# Shaping a minibinder for the Tir chaperone CesT

Our target is the Tir chaperone protein CesT from Pseudovibrio, possibly a single domain of it: MDSNNLNFHHLMKDLMRQYLINEYEENEVYQVDVDGSLSMYFVGNERDYIKLLVRVDREAIHESLSDSSMLKLNLPDQSGHPIIVGQGDDDSVVLWSRIALSGLSLPDLLESVEALGSAASSITAQN

Our starting design is a minibinder of 63 residues: SRERREKRRLSRRLAVRILLAAAESGEPPGEESEAVRALIALGASKGISISLKRYKPYEEANI

Here is the predicted structure of the unmutated complex.
């Protein structure tokens, strides 16, 4: 076990306590928008977990993309946190991961953010 | 393209750094700390536009 991982673990717990799990009655959501096209949400509505979500508007999804192709994203990924794909009430697609805070390292968090972003890009008609 | 993938990766790493800076500062929604403003400015210098919003209670977020 390397010492940087232990220090990061303590920092992440303090940060998550401050923003994501400190208010059990009212949960906070951080929305980070990148270039007006990627909206990522960090949700602390459940104790000891962080949820990462990306929302893709129906208009932004590939016209040729089938529902069965999106269902394949729900298959287990051996190298990371599972990604769940769902449809919102407005027909938007929501991709999300539920991540335990216990033992979470910064590299693990970044890997999960990258996996989620890449999955969202794979269903987006642009690029 | 490789350049587009690299920009997206940088953007995501910067988004996480902005989140962590916002969490450390404790500023209320709509007010951004010097650290958050500096990271947003750094992104802008690299051609990446990032903004941060906070919702409380979480039902006010449209997700």
């Amino acid at each position: 076990m390397d010492s940087n991982n232990l220090n990061f673990h303590h920092l992440m717990k303090d940060l998550m306590r401050q923003y994501l799990i400190n208010e059990y009655e009212e949960n906070e959501v951080y929305q980070v928008d990148v270039d007006g096209s990627l909206s990522m949400y960090f949700v602390g509505n459940e104790r000891d977990y962080i949820k990462l979500l990306v929302r893709v508007d129906r208009e932004a999804i590939h016209e040729s993309l089938s529902d069965s192709s999106m269902l394949k994203l729900n298959l287990p990924d051996q190298s990371g946190h599972p990604i769940i794909v769902g449809q919102g009430d407005d027909d938007s697609v929501v991709l999300w991961s539920r991540i335990a805070l216990s033992g979470l390292s910064l590299p693990d968090l970044l890997e999960s953010v990258e996996a989620l972003g890449s999955a969202a890009s794979s269903i987006t008609a642009q690029n | 393209s490789r350049e587009r993938r690299e920009k997206r990766r940088l953007s995501r790493r910067l988004a996480v750094r902005i989140l962590l800076a916002a969490a450390e500062s404790g500023e209320p929604p709509g007010e951004e700390s010097e650290a958050v403003r500096a990271l947003i400015a750094l992104g802008a210098s690299k051609g990446i536009s990032i903004s941060l919003k906070r919702y409380k209670p979480y039902e006010e977020a449209n997700i």

Let's begin with the site. The target offers a strand running from E28 to V34, and the binder lays its own strand, residues 50 to 55, alongside it through backbone hydrogen bonds. The binder's first helix sets A15, V16 and L19 against a hydrophobic patch made of target Y30, V32, F42, L110 and V113. Nearby, binder R12 forms a salt bridge with target E114.

Nothing here is measured: every structure and every binding outcome is a computational prediction. We compare each candidate with the best design so far, and keep its substitutions only if it ranks higher.

## 1. R54V+Y58M

The change is R54V+Y58M, and the predicted hold on the target is neither tighter nor looser. In the binder's strand, R54 lies against target Y19, E28 and Y30, with a salt bridge to E28; valine keeps only Y30. In the following loop, methionine retains Y58's contact with target V29 and trades N27 for V43 and N45. New hydrogen bonds also reach target N127 and Y41. Gains may offset losses, and we keep the starting design.

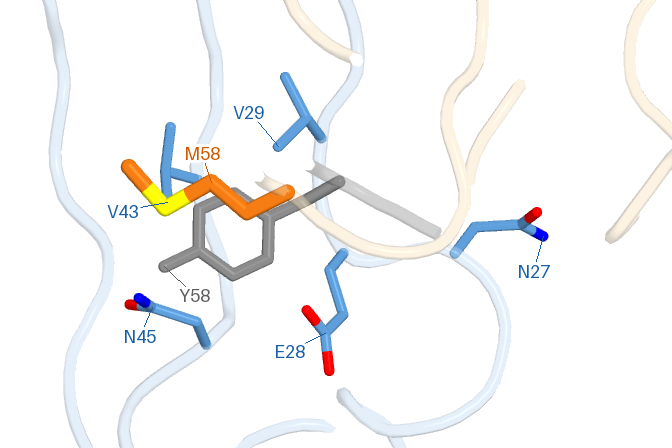
Y58M, with the old side chain in gray, the new one in orange, and target N27, E28, V29, V43 and N45 in blue. Dashes in these pictures mark polar contacts in a single prediction; the description keeps to bonds found in a majority of the models.

## 2. R54K

For R54K, the model expects binding to fall. Lysine keeps the charge that pairs with target E28, but this candidate cannot be placed reliably, so its contacts are unknown. Losing the salt bridge would be an incomplete explanation, since the valine candidate loses it and holds its rank.

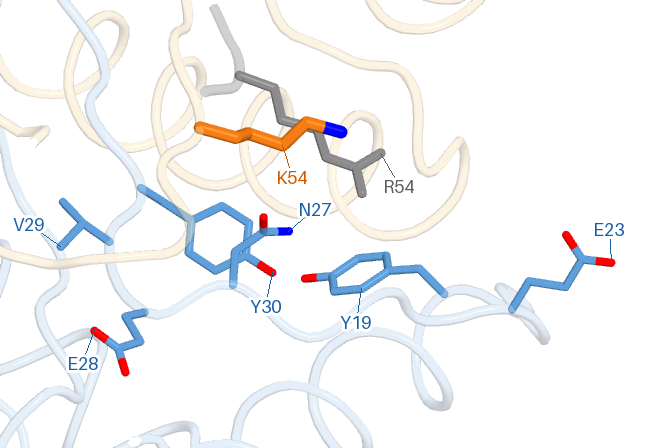
R54K beside target Y19, E23, N27, E28, V29 and Y30.

## 3. Y55R+P57A

Y55R+P57A in the binder is expected to lower affinity for the target. Binder Y55 ends the strand, pairing its backbone with target V29, covering V29 and Q31, and hydrogen bonding to Q31. Loop residue P57 only grazes target E26 and N27. Losing the aromatic ring is a plausible cause, but we have no dependable structure and cannot separate the two substitutions.

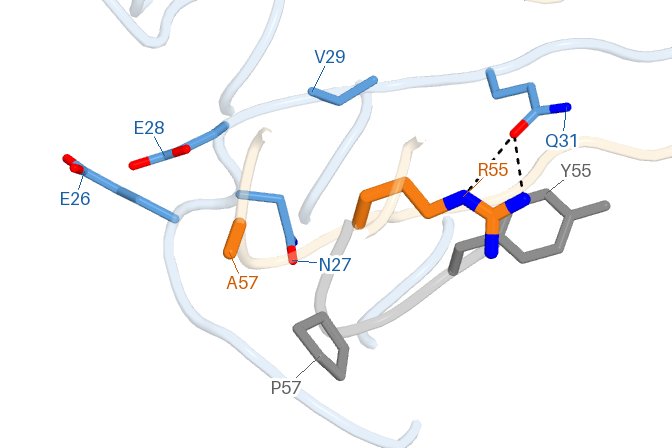
Y55R+P57A with target E26, N27, E28, V29 and Q31.

## 4. N62K

Consider N62K. Relative to the best design so far, predicted affinity is neither raised nor lowered. In the binder's tail, asparagine only brushes target R55, and lysine finds no lasting partner. Binder K56 gains salt bridges to target E26 and E28, yet these bring no better rank, so N62 stays.

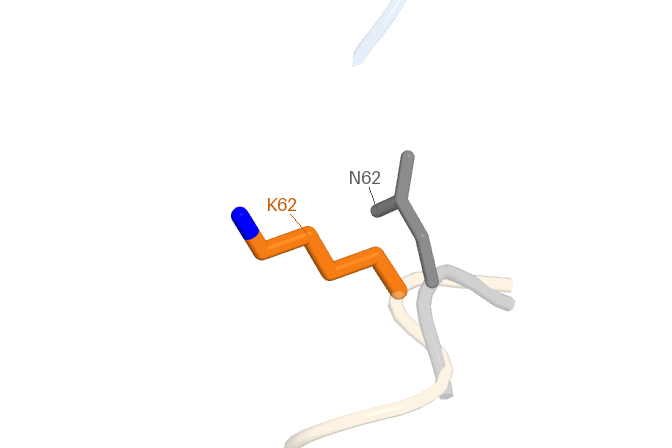
N62K, with no target residue close enough to be drawn.

## 5. I48K

We turn to I48K, where predicted binding worsens. Binder I48 sits in the loop leading into the strand, in light contact with target V34 and D35. The lysine candidate has no trustworthy placement. Perhaps a branched hydrophobic residue helps organize this loop, but such faint contacts do not establish that.

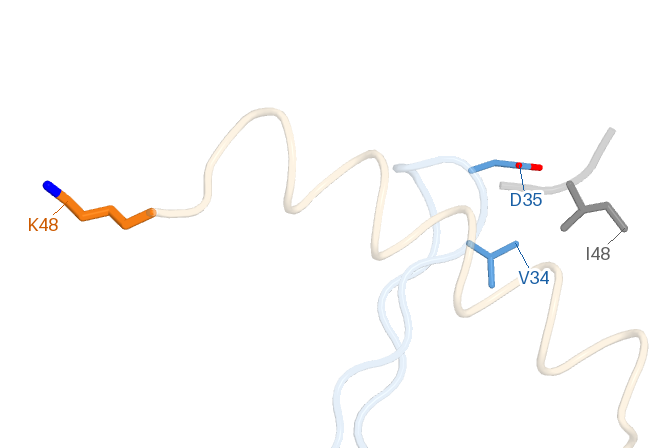
I48K laid onto the earlier design's pose, near target V34 and D35.

## 6. K53Y

With K53Y, the binder is predicted to rank below the best design so far. Binder K53, in mid-strand, pairs its backbone with target Q31 and rests against that residue. Where tyrosine would sit is uncertain. A flexible, positive side chain may suit this acidic target strand better than a bulky neutral ring.

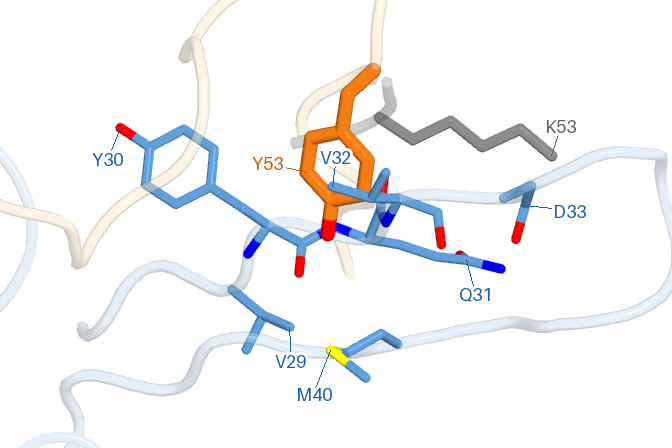
K53Y laid onto the earlier design's pose, with target V29, Y30, Q31, V32, D33 and M40.

## 7. I48R

The change is I48R, and the computed hold on the target is looser. We again replace the isoleucine that skirts target V34 and D35, and again get no reliable complex. Both positive residues fare worse despite the nearby aspartate, which suggests that hydrophobic character matters more here than charge pairing.

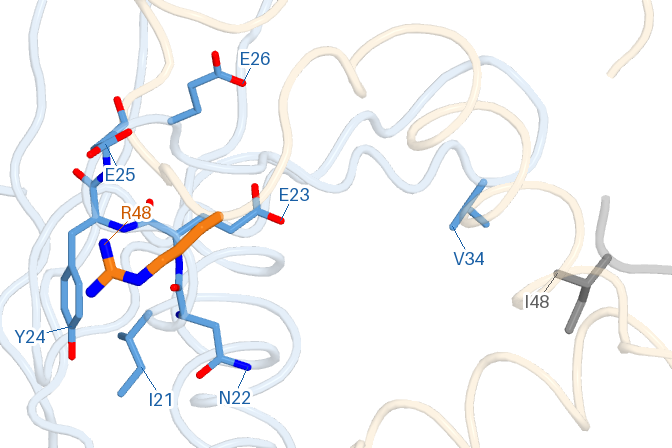
I48R laid onto the earlier design's pose, with target I21, N22, E23, Y24, E25, E26 and V34.

## 8. S49V

For S49V, the model expects binding to fall. Just before the strand, binder S49 hydrogen bonds through its backbone to target D35. Valine has the same backbone groups, but its branched side chain may disfavor the local shape those bonds need. Without a settled structure, that remains an inference.

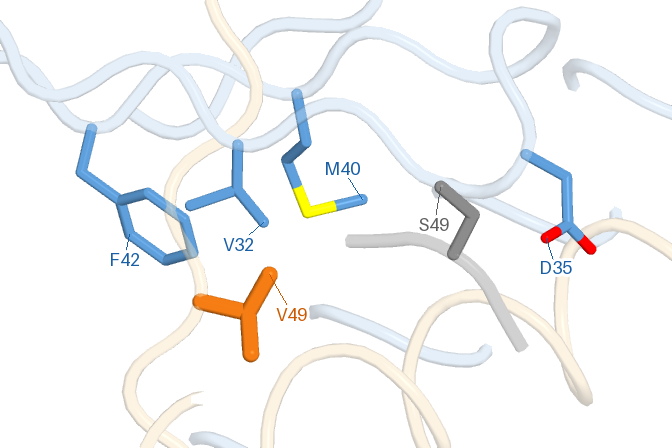
S49V laid onto the earlier design's pose, with target V32, D35, M40 and F42.

## 9. E24A+I50L

E24A+I50L in the binder is expected to raise affinity for the target. Near the end of the binder's helix, E24 only skims target L15 and Y19. Alanine instead nestles against target I21 and makes a backbone hydrogen bond with Y24. In the strand, leucine keeps isoleucine's contact with target V34.

Elsewhere, binder I18, L19 and L20 gain contacts with target V32, Q31 and M12, respectively, while binder K7 loses its salt bridge to target D35. Removing a negative charge may let the helix settle closer to an acidic target, though leucine could also contribute. We carry both substitutions forward.

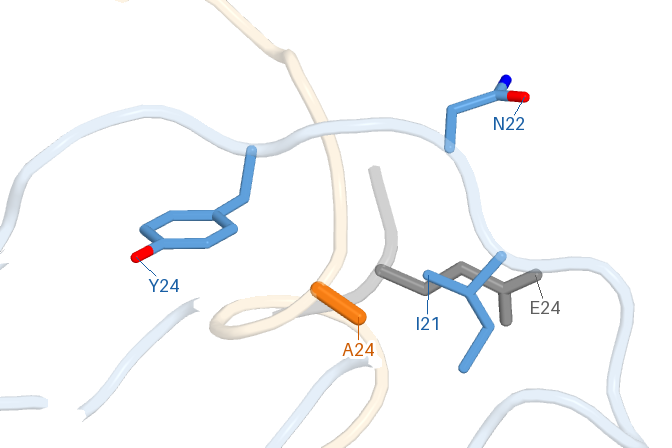
E24A, with the old binder laid onto the new pose, beside target I21, N22 and Y24.

## 10. G26K+S51W

Consider G26K+S51W. Against our new best design so far, predicted affinity is sharply lowered. Binder G26, in the loop after the helix, lightly meets target E23, Y24 and E25, while S51 pairs its backbone with target D33. No clear bound arrangement emerges. Lysine might strain a turn that suits glycine, or tryptophan might crowd the paired strands; we cannot tell which.

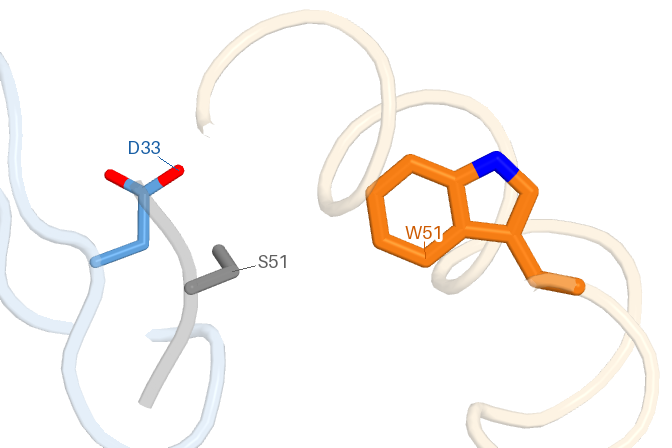
S51W laid onto the earlier design's pose, next to target D33.

## 11. L19V

We come to L19V, where modelled binding improves. From the binder's helix, leucine contacts target Y30, Q31, V32 and F42; valine keeps just the two aromatics. Binder V16 now reaches target F42 and binder L52 meets target Y30, while binder I18 and L20 lose target V32 and F42, respectively. The smaller side chain may let the helix seat more comfortably, even though it touches less itself. We keep V19.

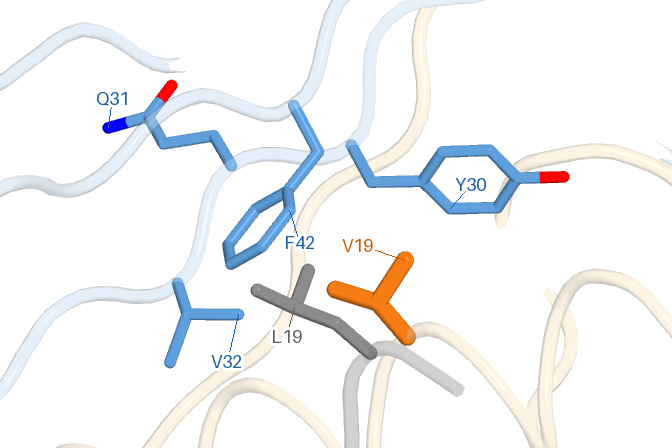
L19V against target Y30, Q31, V32 and F42.

## 12. E59Y+A61G

With E59Y+A61G, the binder is predicted to rank alongside the best design so far. Neither glutamate nor tyrosine at binder position 59 engages the target consistently, and glycine gives up A61's contact with target V29. This part of the tail appears to contribute little, and neither substitution is kept.

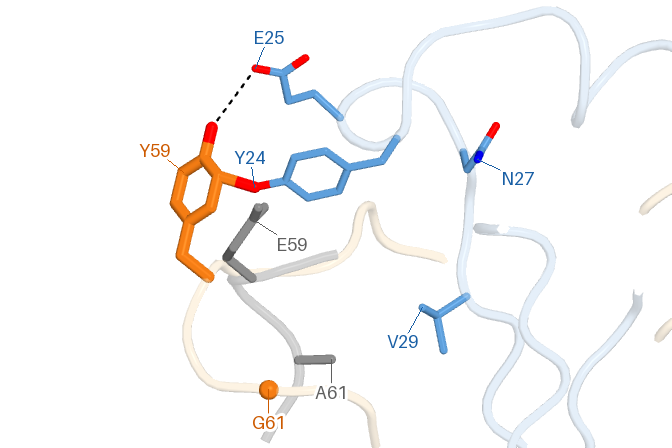
E59Y+A61G with target Y24, E25, N27 and V29.

## 13. A22I

The change is A22I, and the predicted hold on the target is far looser. Binder A22 places its methyl group from the helix against target Y30, which also meets binder V19, L52 and R54. The new contacts cannot be read reliably, but isoleucine probably needs more room than this crowded junction offers.

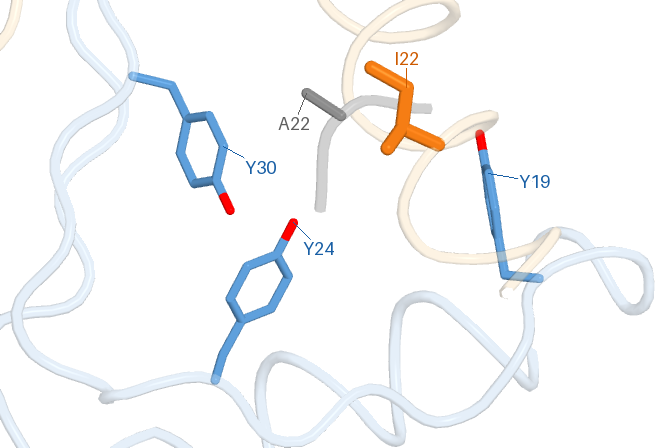
A22I laid onto the earlier design's pose, with target Y19, Y24 and Y30.

## 14. R4H

For R4H, the model expects binding to hold. Early in the binder's helix, arginine has only a glancing contact with target N127, and histidine makes no persistent one. There seems to be little to lose at this edge, and with nothing gained, R4 stays.

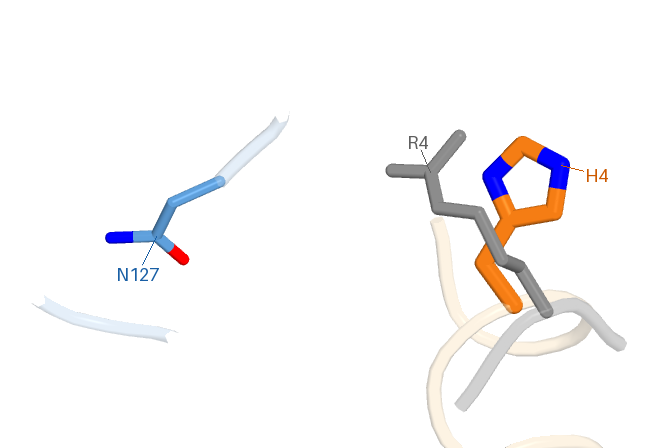
R4H near target N127.

## 15. V16W+R54M

V16W+R54M in the binder is expected to lower affinity greatly. Helix residue V16 fits among target F42, L109, L110 and V113, while strand residue R54 bridges to target E28 and leans on Y30. The resulting complex is too uncertain to interpret. Tryptophan could overfill the hydrophobic pocket, and methionine cannot form the salt bridge, but neither substitution is tested alone.

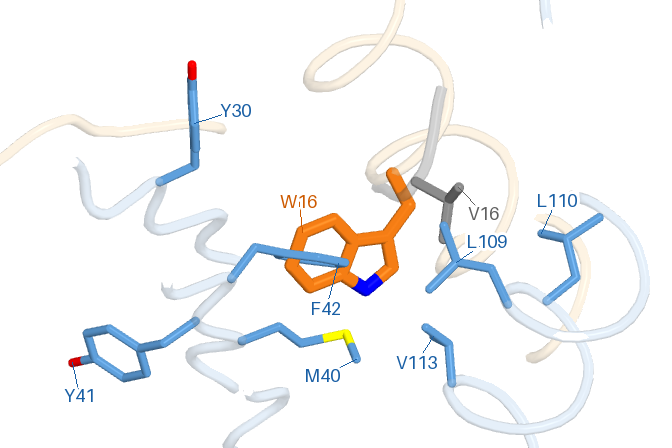
V16W laid onto the earlier design's pose, among target Y30, M40, Y41, F42, L109, L110 and V113.

## 16. L50R

Consider L50R. Relative to the best design so far, computed affinity is much lower. Binder L50 opens the strand and lies against target V34, as isoleucine does in the starting design. The arginine candidate finds no convincing placement, plausibly because it brings a charge into a hydrophobic contact.

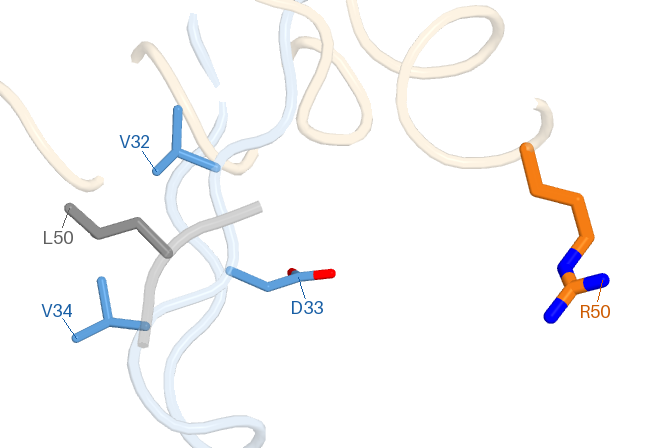
L50R laid onto the earlier design's pose, beside target V32, D33 and V34.

## 17. P57N

We turn to P57N, where predicted binding improves. This loop position stays peripheral: proline grazes target N27, and asparagine grazes E28. But look at its neighbors. Binder Y55 gains a backbone-to-backbone hydrogen bond with target E28, and the backbone of binder Y58 bonds to E28 too.

Removing proline's rigid ring may let the strand pairing extend. The gain comes even though binder E59 now approaches the like charge of target E28. We carry N57 forward.

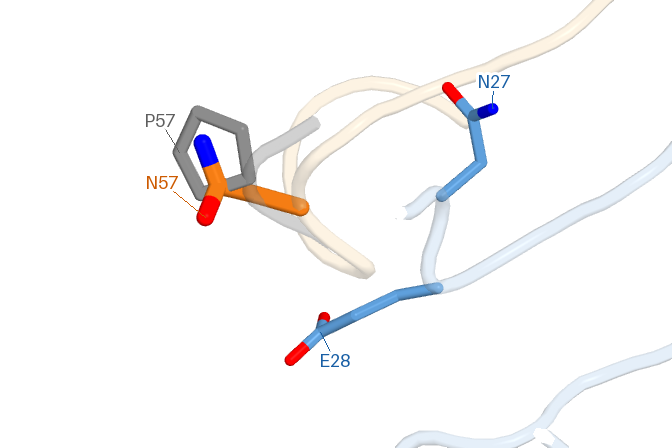
P57N with target N27 and E28.

## 18. L50K

With L50K, the binder is predicted to rank far below the best design so far. Lysine replaces the leucine resting on target V34, and the bound geometry becomes uncertain. This echoes arginine and supports the inference that the position needs a nonpolar side chain.

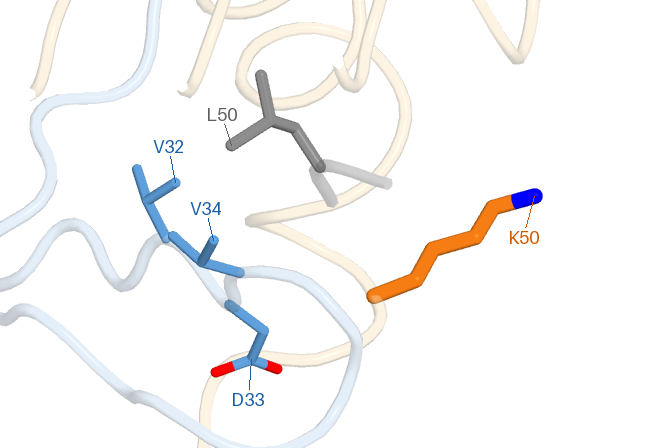
L50K laid onto the earlier design's pose, beside target V32, D33 and V34.

## The best design overall

The best design carries L19V+E24A+I50L+P57N. It ranks far above the start in predicted binding, and its interface is modelled with confidence.

Here is its sequence: SRERREKRRLSRRLAVRIVLAAAASGEPPGEESEAVRALIALGASKGISLSLKRYKNYEEANI

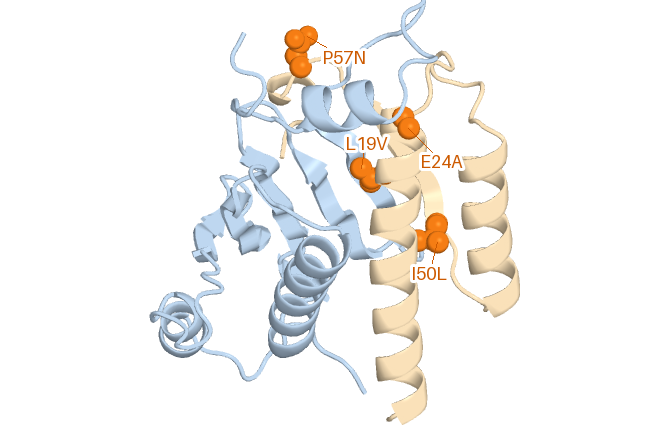
The whole final complex, with the target in pale blue, the binder in pale orange, and side chains that differ from the start as orange spheres.

## What this target wants from a binder

So what do the predictions favor? First, a strand that pairs with the target's, from binder S49 at target D35 to binder Y55 at target E28 and V29. Along it, they favor serine at 49, a hydrophobic residue such as leucine at 50, and lysine at 53, which in the final design forms a salt bridge with target D33. Arginine is preferred to lysine at 54, and asparagine to proline at 57. Serine at 51 and tyrosine at 55 look worth keeping, though that evidence comes from paired substitutions.

Second, they favor a helix with compact nonpolar side chains. Binder V16 sits among target F42, L109, L110 and V113, while binder V19 and A22 meet target Y30. Binder A24, introduced together with L50, ends up against target M16. Binder R12 retains its salt bridge to target E114, although no candidate tests it.

The predictions argue against positive charge at binder positions 48 and 50, and against extra bulk at 22 and probably 16. Substitutions at 4, 59, 61 and 62 make little difference. In these models, CesT favors a binder whose helix fits closely and whose backbone is free to pair along its strand.